# Tuning a nanobody against TusB

The target is the sulfurtransferase complex subunit TusB from Neptuniibacter: MTLHILNKSPSNTGVIKDMLQAVSENDSILMMEDAAYFVLEAHVAVFGSLPKSVQLYALSPDIEARGLSSKTPSIITLIDDKGFVQLCCDNSKTVSWF

The starting nanobody, numbered sequentially along the chain like the target: QVKLQESGGGLVQPGGSLRLSCASSVPISSYIFSGWYRQAPGKQRELVAGIARSGRTFYADSVKGRFTISRDDAKNTVFLQMNSLTTEDTAVYYCNALVQLGMEVDRYWGQGTQVTVSS

Folding the sequences together gives this model.
């Protein structure tokens, strides 16, 4: 199981396309920094083609800093820095899409 | 290949201060997240302070207001300033980093430095 971490905003369509092609069943995606904007309704649909076993996370400090707490859909799990390091430990491999 | 080396631990009286350093063999600009963990005898290792690439900091509730994490990219070093120490802070302190090496992200640990708070 691989953890994919993404820090690019939705405008970075090439990086997002590359990441989505590399994601497999039971993988996880963590959105941090400007990738927090993927929680918005206009952007979250990009993940719709992924297997249903893929878990979606966003880093809560980045969500809060951008005022996105009330706009985060239930399919995205918010985690803090403690949860982030635990998620890295729970996956056998971590890959960055920066 | 990435090496982390802690220093600055030791024996200190309650109410005292220590500054821990974690020197890196690679530029700390490659860190996604770095932090200090501690493990007291018979307890699980816990994250007490962390710093993200953006500069955002995290502190466990037990150390908020007493501990300050910082980084100095020019020195390739992450620091933990520990003030108002109590016996509850006695532990081995480990630095840790999530390091971006190309597309892969790997975790690295230091060897640990003992902090003992005793009168």
């Amino acid at each position: 199981m691989t953890l994919h971490i993404l820090n690019k905003s939705p405008s970075n369509t090439g990086v997002i396309k590359d990441m989505l092609q590399a994601v497999s069943e039971n993988d996880s995606i963590l959105m941090m920094e400007d990738a927090a904007y993927f929680v918005l309704e206009a952007h979250v649909a990009v993940f719709g083609s992924l297997p249903k076993s893929v878990q979606l996370y966003a880093l809560s400090p980045d969500i809060e800093a951008r005022g996105l707490s009330s706009k985060t859909p239930s399919i995205i799990t918010l985690i803090d820095d403690k949860g982030f390091v635990q998620l890295c430990c729970d996956n056998s491999k971590t890959v960055s899409w920066f | 290949q990435v090496k982390l080396q802690e220093s600055g631990g030791g024996l200190v009286q309650p109410g005292g201060s220590l500054r821990l350093s974690c020197a890196s063999s690679v530029p700390i600009s490659s860190y996604i997240f770095s932090g200090w963990y501690r493990q007291a005898p018979g307890k699980q290792r816990e994250l007490v302070a962390g710093i993200a690439r953006s500069g955002r900091t995290f502190y466990a509730d037990s150390v908020k207001g007493r501990f300050t994490i910082s980084r100095d990219d020019a020195k390739n070093t992450v620091f933990l300033q520990m003030n108002s120490l109590t016996t509850e802070d006695t532990a081995v302190y480990y630095c840790n980093a999530l390091v971006q090496l190309g597309m892969e992200v790997d975790r690295y640990w230091g060897q640990g430095t003992q902090v003992t708070v005793s009168s």

Every structure and every effect on binding described here comes from prediction, with nothing measured.

## 1. Y31I

Does it matter if isoleucine replaces the tyrosine at binder position 31, in CDR1?

Result: The mutant ranks about level with the parent, here the starting design, and the change is not kept. Neither side chain makes steady contact with TusB, which probably explains the indifference.

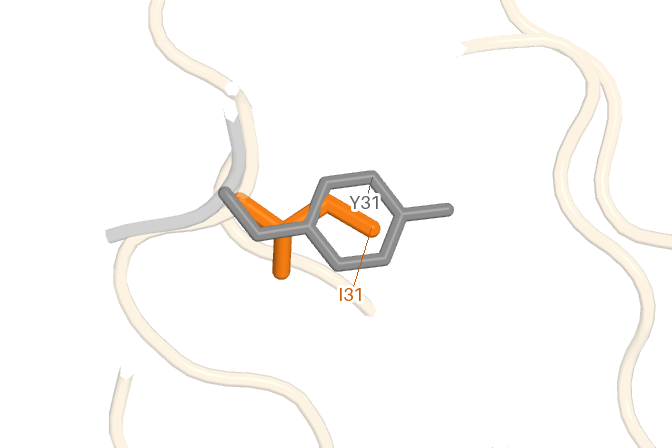
Y31I has no target residue near enough to draw; close-ups show old side chains in gray, new ones in orange and target residues in blue. Here and below, any dashes link polar atoms that lie close in one sampled model; the discussion ignores those that don't recur across predictions.

## 2. R56L

Can leucine stand in for arginine in CDR2?

Result: Computed binding goes down sharply, and the parent stays. R56 lies against target P61 and forms a salt bridge with target D81. With leucine, the nanobody has no reliable predicted placement. Leucine offers a hydrophobic surface but no charge, so the lost pairing is a likely cause.

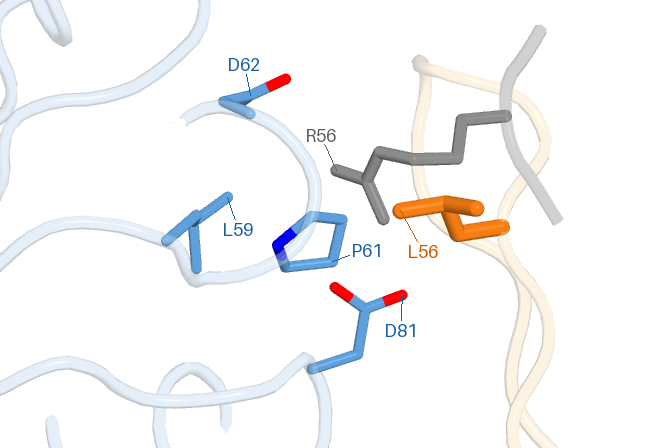
R56L beside target L59, P61, D62 and D81.

## 3. R56Q + F58Y + M103Q + R107Y

What happens when CDR2 and CDR3 change together?

Result: This mutant ranks far worse and is dropped. In the parent, binder F58 rests on target D81 and binder R107 on target C89. Binder M103 covers target V95 and W97 while hydrogen bonding through its backbone to target S96. The mutant's pose is too uncertain to show what survives. Neutral glutamine cannot reproduce the R56 salt bridge, but any of the changes could contribute.

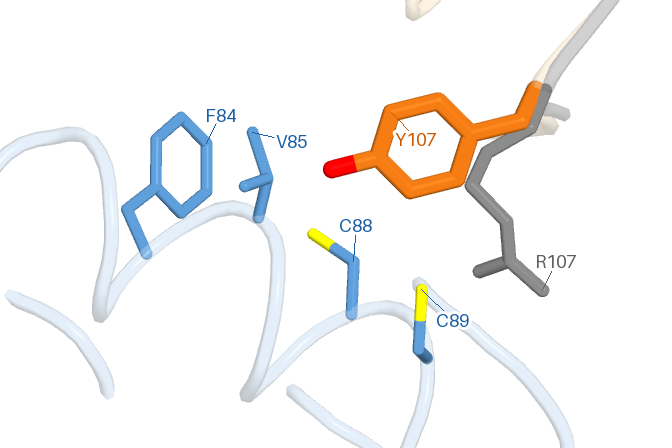
R107Y near target F84, V85, C88 and C89, with the mutant overlaid on the parent's pose.

## 4. I32Y + R53W + R56V + Q100M

Does a more hydrophobic set of side chains suit all three CDRs?

Result: The mutant underperforms badly in silico, leaving the parent in place. Binder I32 normally nestles against target M32, F84 and F98. Binder R53 pairs with target E33, and binder Q100 hydrogen bonds to target S96, with both also touching F98. The new side chains give up these polar partnerships and that of R56, which may be why no convincing complex emerges.

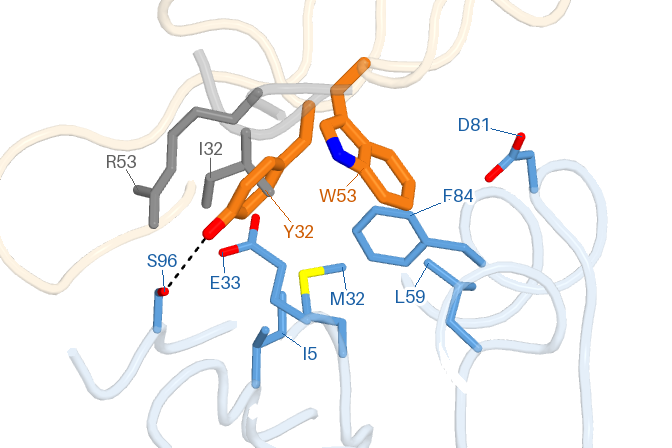
I32Y and R53W among target residues including M32, E33, F84 and S96.

## 5. R53F + F58Q

What if CDR2 gains an aromatic ring at one position and loses it at another?

Result: The design is expected to be a much weaker binder and is set aside. Phenylalanine at binder position 53 could in principle meet target F98, but cannot pair with target E33. Glutamine at 58 removes the ring lying on target D81. Without a dependable pose, the two effects cannot be separated.

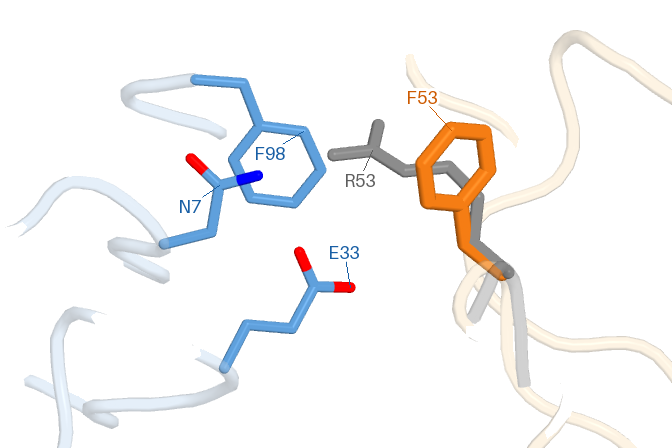
R53F near target N7, E33 and F98, with the mutant superimposed on the parent's pose.

## 6. F33V

How does a smaller hydrophobic residue fare at position 33 of CDR1?

Result: Computed binding goes up, and this mutant becomes the parent. Binder F33 touched target D81 and V85, whereas valine sits against F84 and V85, both hydrophobic residues of a target helix. Binder F58 now reaches V85 too, and binder Y59 gains a backbone hydrogen bond to target K82. Removing the bulky ring plausibly lets CDR2 settle closer to this helix.

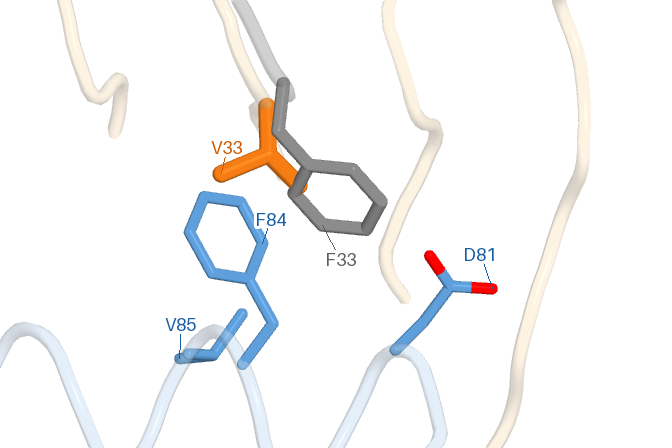
F33V with target D81, F84 and V85.

## 7. F58Y

What does one added hydroxyl do in CDR2?

Result: The mutant ranks far below the parent and is discarded. Binder F58 fits against target D81, K82 and V85, while the tyrosine version has no well-defined docking position. The site may lack room for the hydroxyl, or bury it without a suitable partner. This change could also account for much of the loss in mutant 3.

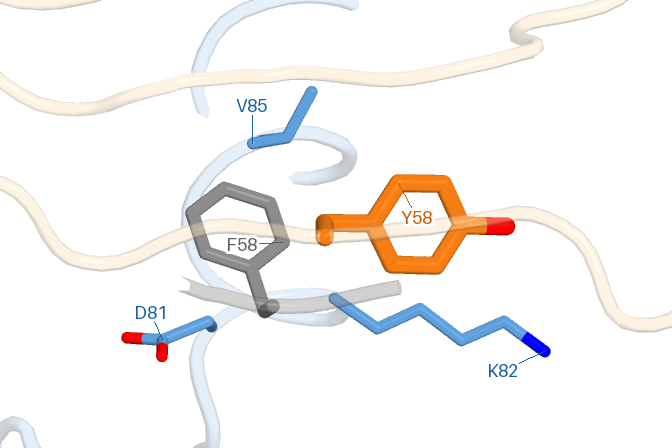
F58Y next to target D81, K82 and V85.

## 8. A52N + R53W + F58Y + Q100W

Does tyrosine at 58 behave differently alongside an asparagine and two tryptophans?

Result: Computed binding falls steeply, so the parent is unchanged. Binder A52 only grazes target D81, and the tryptophans replace R53 and Q100, the polar partners of target E33 and S96. No trustworthy pose is found. Since F58Y causes a large drop by itself, this says little about the other changes.

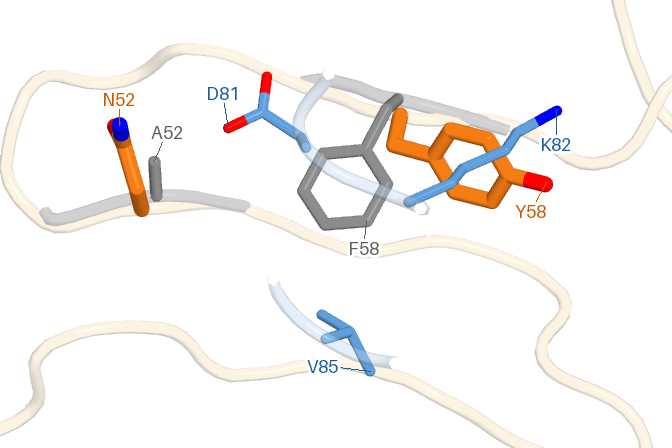
F58Y and A52N near target D81, K82 and V85, with the mutant placed on the parent's pose.

## 9. I32R + V33P + R53S + Y59L

How do arginine and proline in CDR1 combine with serine and leucine in CDR2?

Result: The mutant is expected to bind far more weakly and is not retained. Binder I32 and V33 together cover target I5, F84, V85 and F98. Arginine would bring charge into this oily patch, and proline could distort the loop. Binder R53's salt bridge is also removed, while Y59's bond to target K82 uses the backbone and need not depend on tyrosine. The uncertain pose leaves these explanations open.

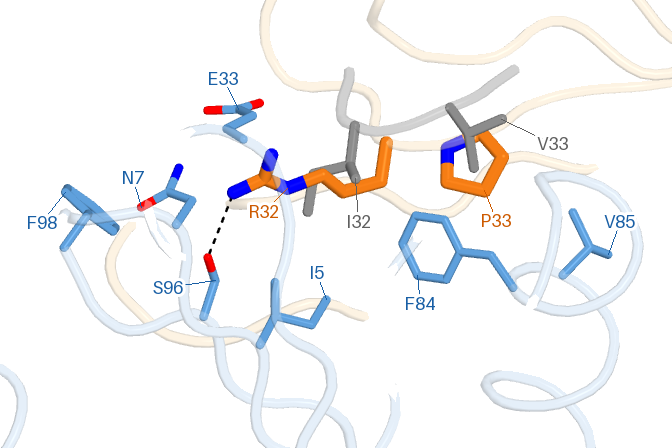
I32R and V33P among target residues including I5, F84, V85 and F98.

## 10. S30I + I32L + A52L + M103R

What comes of three aliphatic substitutions in CDR1 and CDR2 plus an arginine in CDR3?

Result: The mutant outperforms the parent in silico, and all four changes carry forward. Binder I30, like the serine before it, has no lasting target contact. L32 keeps target F84 and F98 but leaves I5, and L52 rests on target D81, which alanine scarcely reached. Binder R103 preserves methionine's contacts with target V95, W97 and S96 and adds a hydrogen bond to the S96 backbone.

Elsewhere, binder E104 meets target K93, and binder R53 loses its salt bridge to E33, so that pairing appears dispensable. Fuller packing at 52 and the added bond at 103 are plausible benefits, though neither is isolated.

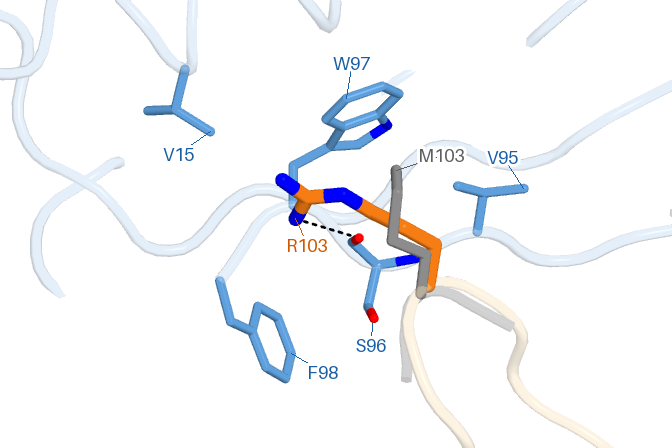
M103R with target V15, V95, S96, W97 and F98.

## 11. L32M + R53W + R56F + R103V

Can hydrophobic residues replace three arginines, with methionine at 32?

Result: The design ranks much worse, and the parent stands. Binder R53 hardly reaches target F98 in this parent, but R56 pairs with both target D62 and D81. Phenylalanine cannot do that, and valine lacks R103's reach and hydrogen-bonding side chain. With no settled pose, methionine's fit against target F84 and F98 is unknown.

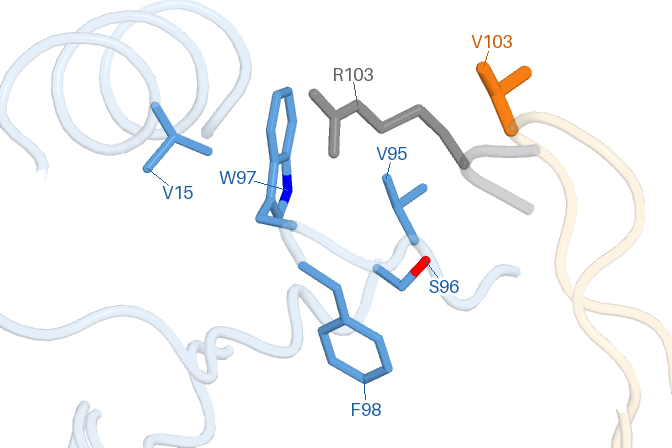
R103V near target V95, S96 and W97, with the mutant overlaid on the parent's pose.

## 12. R56H

Is histidine a workable substitute for arginine in CDR2?

Result: It underperforms by a wide margin in silico and is not adopted. Binder R56 lies across target P61 and bridges D62 and D81, whereas the mutant cannot be placed with confidence. Histidine is shorter and mostly uncharged at neutral pH. Together with the leucine mutant, this suggests the site needs reach and positive charge.

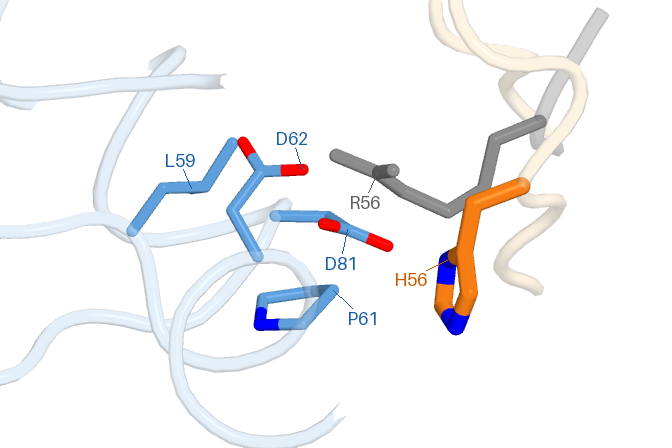
R56H beside target L59, P61, D62 and D81.

## 13. L52K + F58Y + Y59N + V105T

What follows from making four CDR2 and CDR3 positions more polar?

Result: Computed binding drops heavily, and none of the changes is kept. Lysine at binder position 52 might complement target D81. The backbone bonds from binder 59 to target K82 and from binder 105 to target T94 could in principle survive too. No clear pose is available to check, however, and F58Y may explain the loss alone.

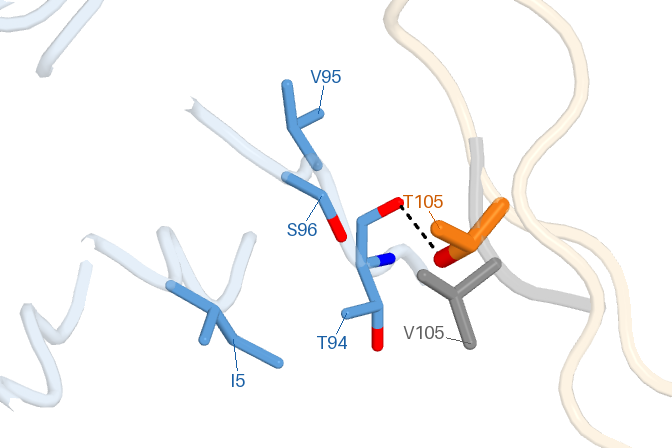
V105T with target I5, T94, V95 and S96.

## 14. Y31I + R107S

What happens when isoleucine at 31 is paired with serine in CDR3?

Result: This mutant is expected to be a stronger binder and takes over as the parent. Binder position 31 still makes no steady contact. R107 only brushed target V85, C88 and C89, and serine has no stable contact there. Y31I made little difference on the starting design, which points tentatively to R107S. Removing a long, charged side chain with no partner may help, but the contacts do not explain the gain.

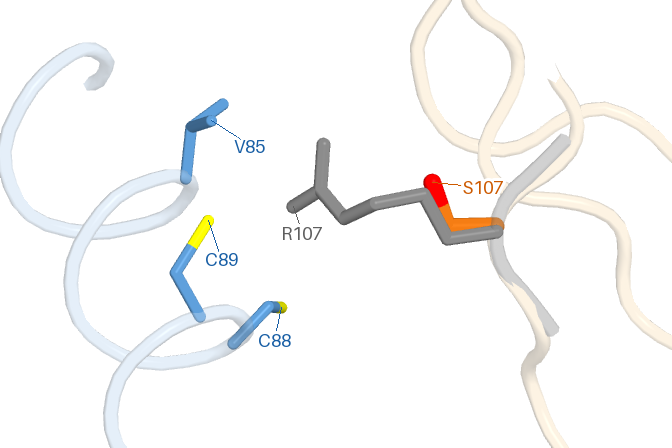
R107S near target V85, C88 and C89.

## 15. R53K + R56G

How does CDR2 respond to lysine and glycine in place of its arginines?

Result: The mutant ranks far worse, so the parent remains. Binder R53 touches target F98, and lysine retains its charge and much of its length. Glycine removes the whole side chain that meets target P61, D62 and D81. The pose is unreliable, but earlier single changes at 56 make R56G the likelier cause.

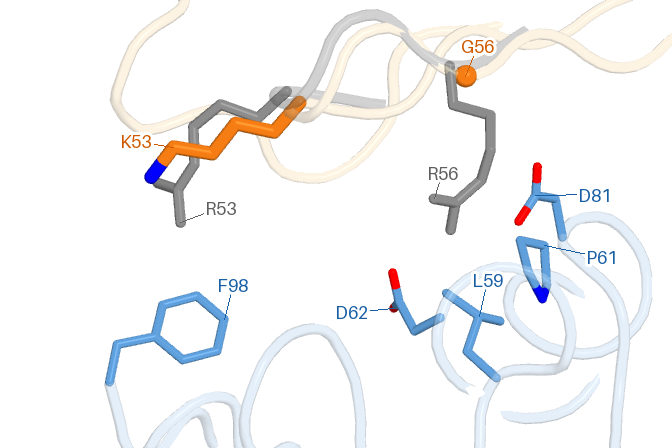
R56G and R53K with target residues including P61, D62, D81 and F98.

## 16. R53N + R56Q + E104T + V105I

Can neutral polar residues replace three charged ones, with isoleucine at 105?

Result: Much weaker binding is predicted, and the mutant is left behind. Binder R56 can no longer pair with target D62 and D81, nor E104 with target K93. Asparagine shortens the binder side chain facing target F98, and isoleucine enlarges the one on target T94. The lost salt bridges are a reasonable explanation, though no credible pose confirms it.

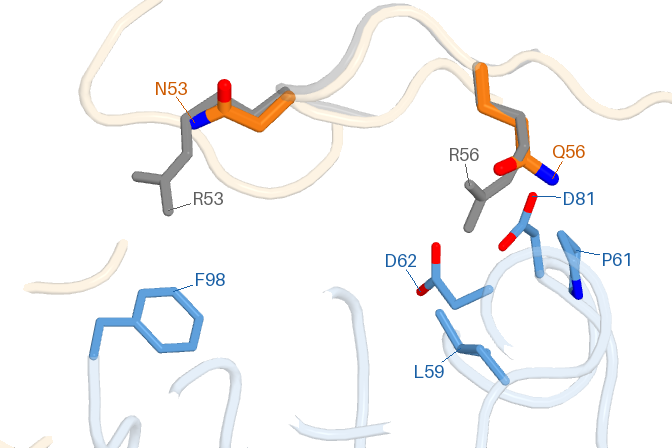
R56Q and R53N near target P61, D62, D81 and F98, with the mutant superimposed on the parent's pose.

## The final design

The best design is mutant 14, carrying S30I + Y31I + I32L + F33V + A52L + M103R + R107S. It ranks far better than the start, and its interface is predicted with confidence.

Its sequence is: QVKLQESGGGLVQPGGSLRLSCASSVPISIILVSGWYRQAPGKQRELVAGILRSGRTFYADSVKGRFTISRDDAKNTVFLQMNSLTTEDTAVYYCNALVQLGREVDSYWGQGTQVTVSS

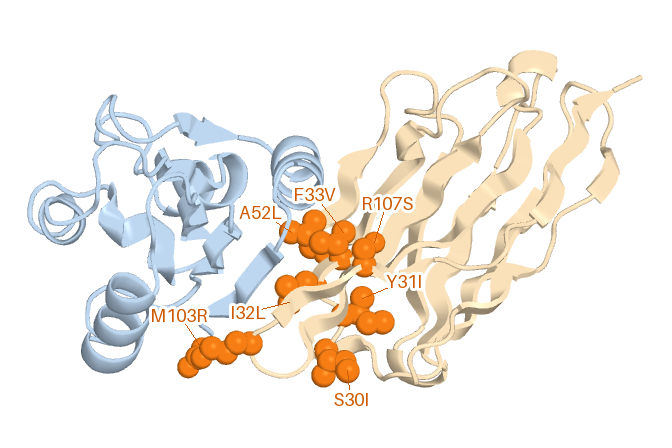
The final complex, with the target in pale blue, the binder in pale orange and side chains that differ from the start as orange spheres.

## What TusB wants from a binder

The predictions favor arginine at binder position 56, facing target D62 and D81, and phenylalanine at 58, against target D81, K82 and V85. Every mutant altering either ranks far worse, with R56L, R56H and F58Y each sufficient alone.

Nearby, they favor compact valine over phenylalanine at binder position 33, against target F84. Leucines at binder positions 32, 52 and 98 cover target F98, D81 and C88, respectively. Target K82 receives a backbone bond from binder Y59 and a salt bridge from binder framework D61.

Along the target's last strand, the modelled interface relies on backbone pairing of binder R103 with S96 and binder V105 with T94. Binder Q100 adds a hydrogen bond to S96, and binder E104 a salt bridge to K93. These side chains change only in combinations, so their individual value is less certain.

Binder positions 30, 31 and 107 appear freer to vary. What the predictions most clearly advise avoiding is loss of the long, charged side chain at 56, a hydroxyl on the ring at 58, or a bulky ring at 33.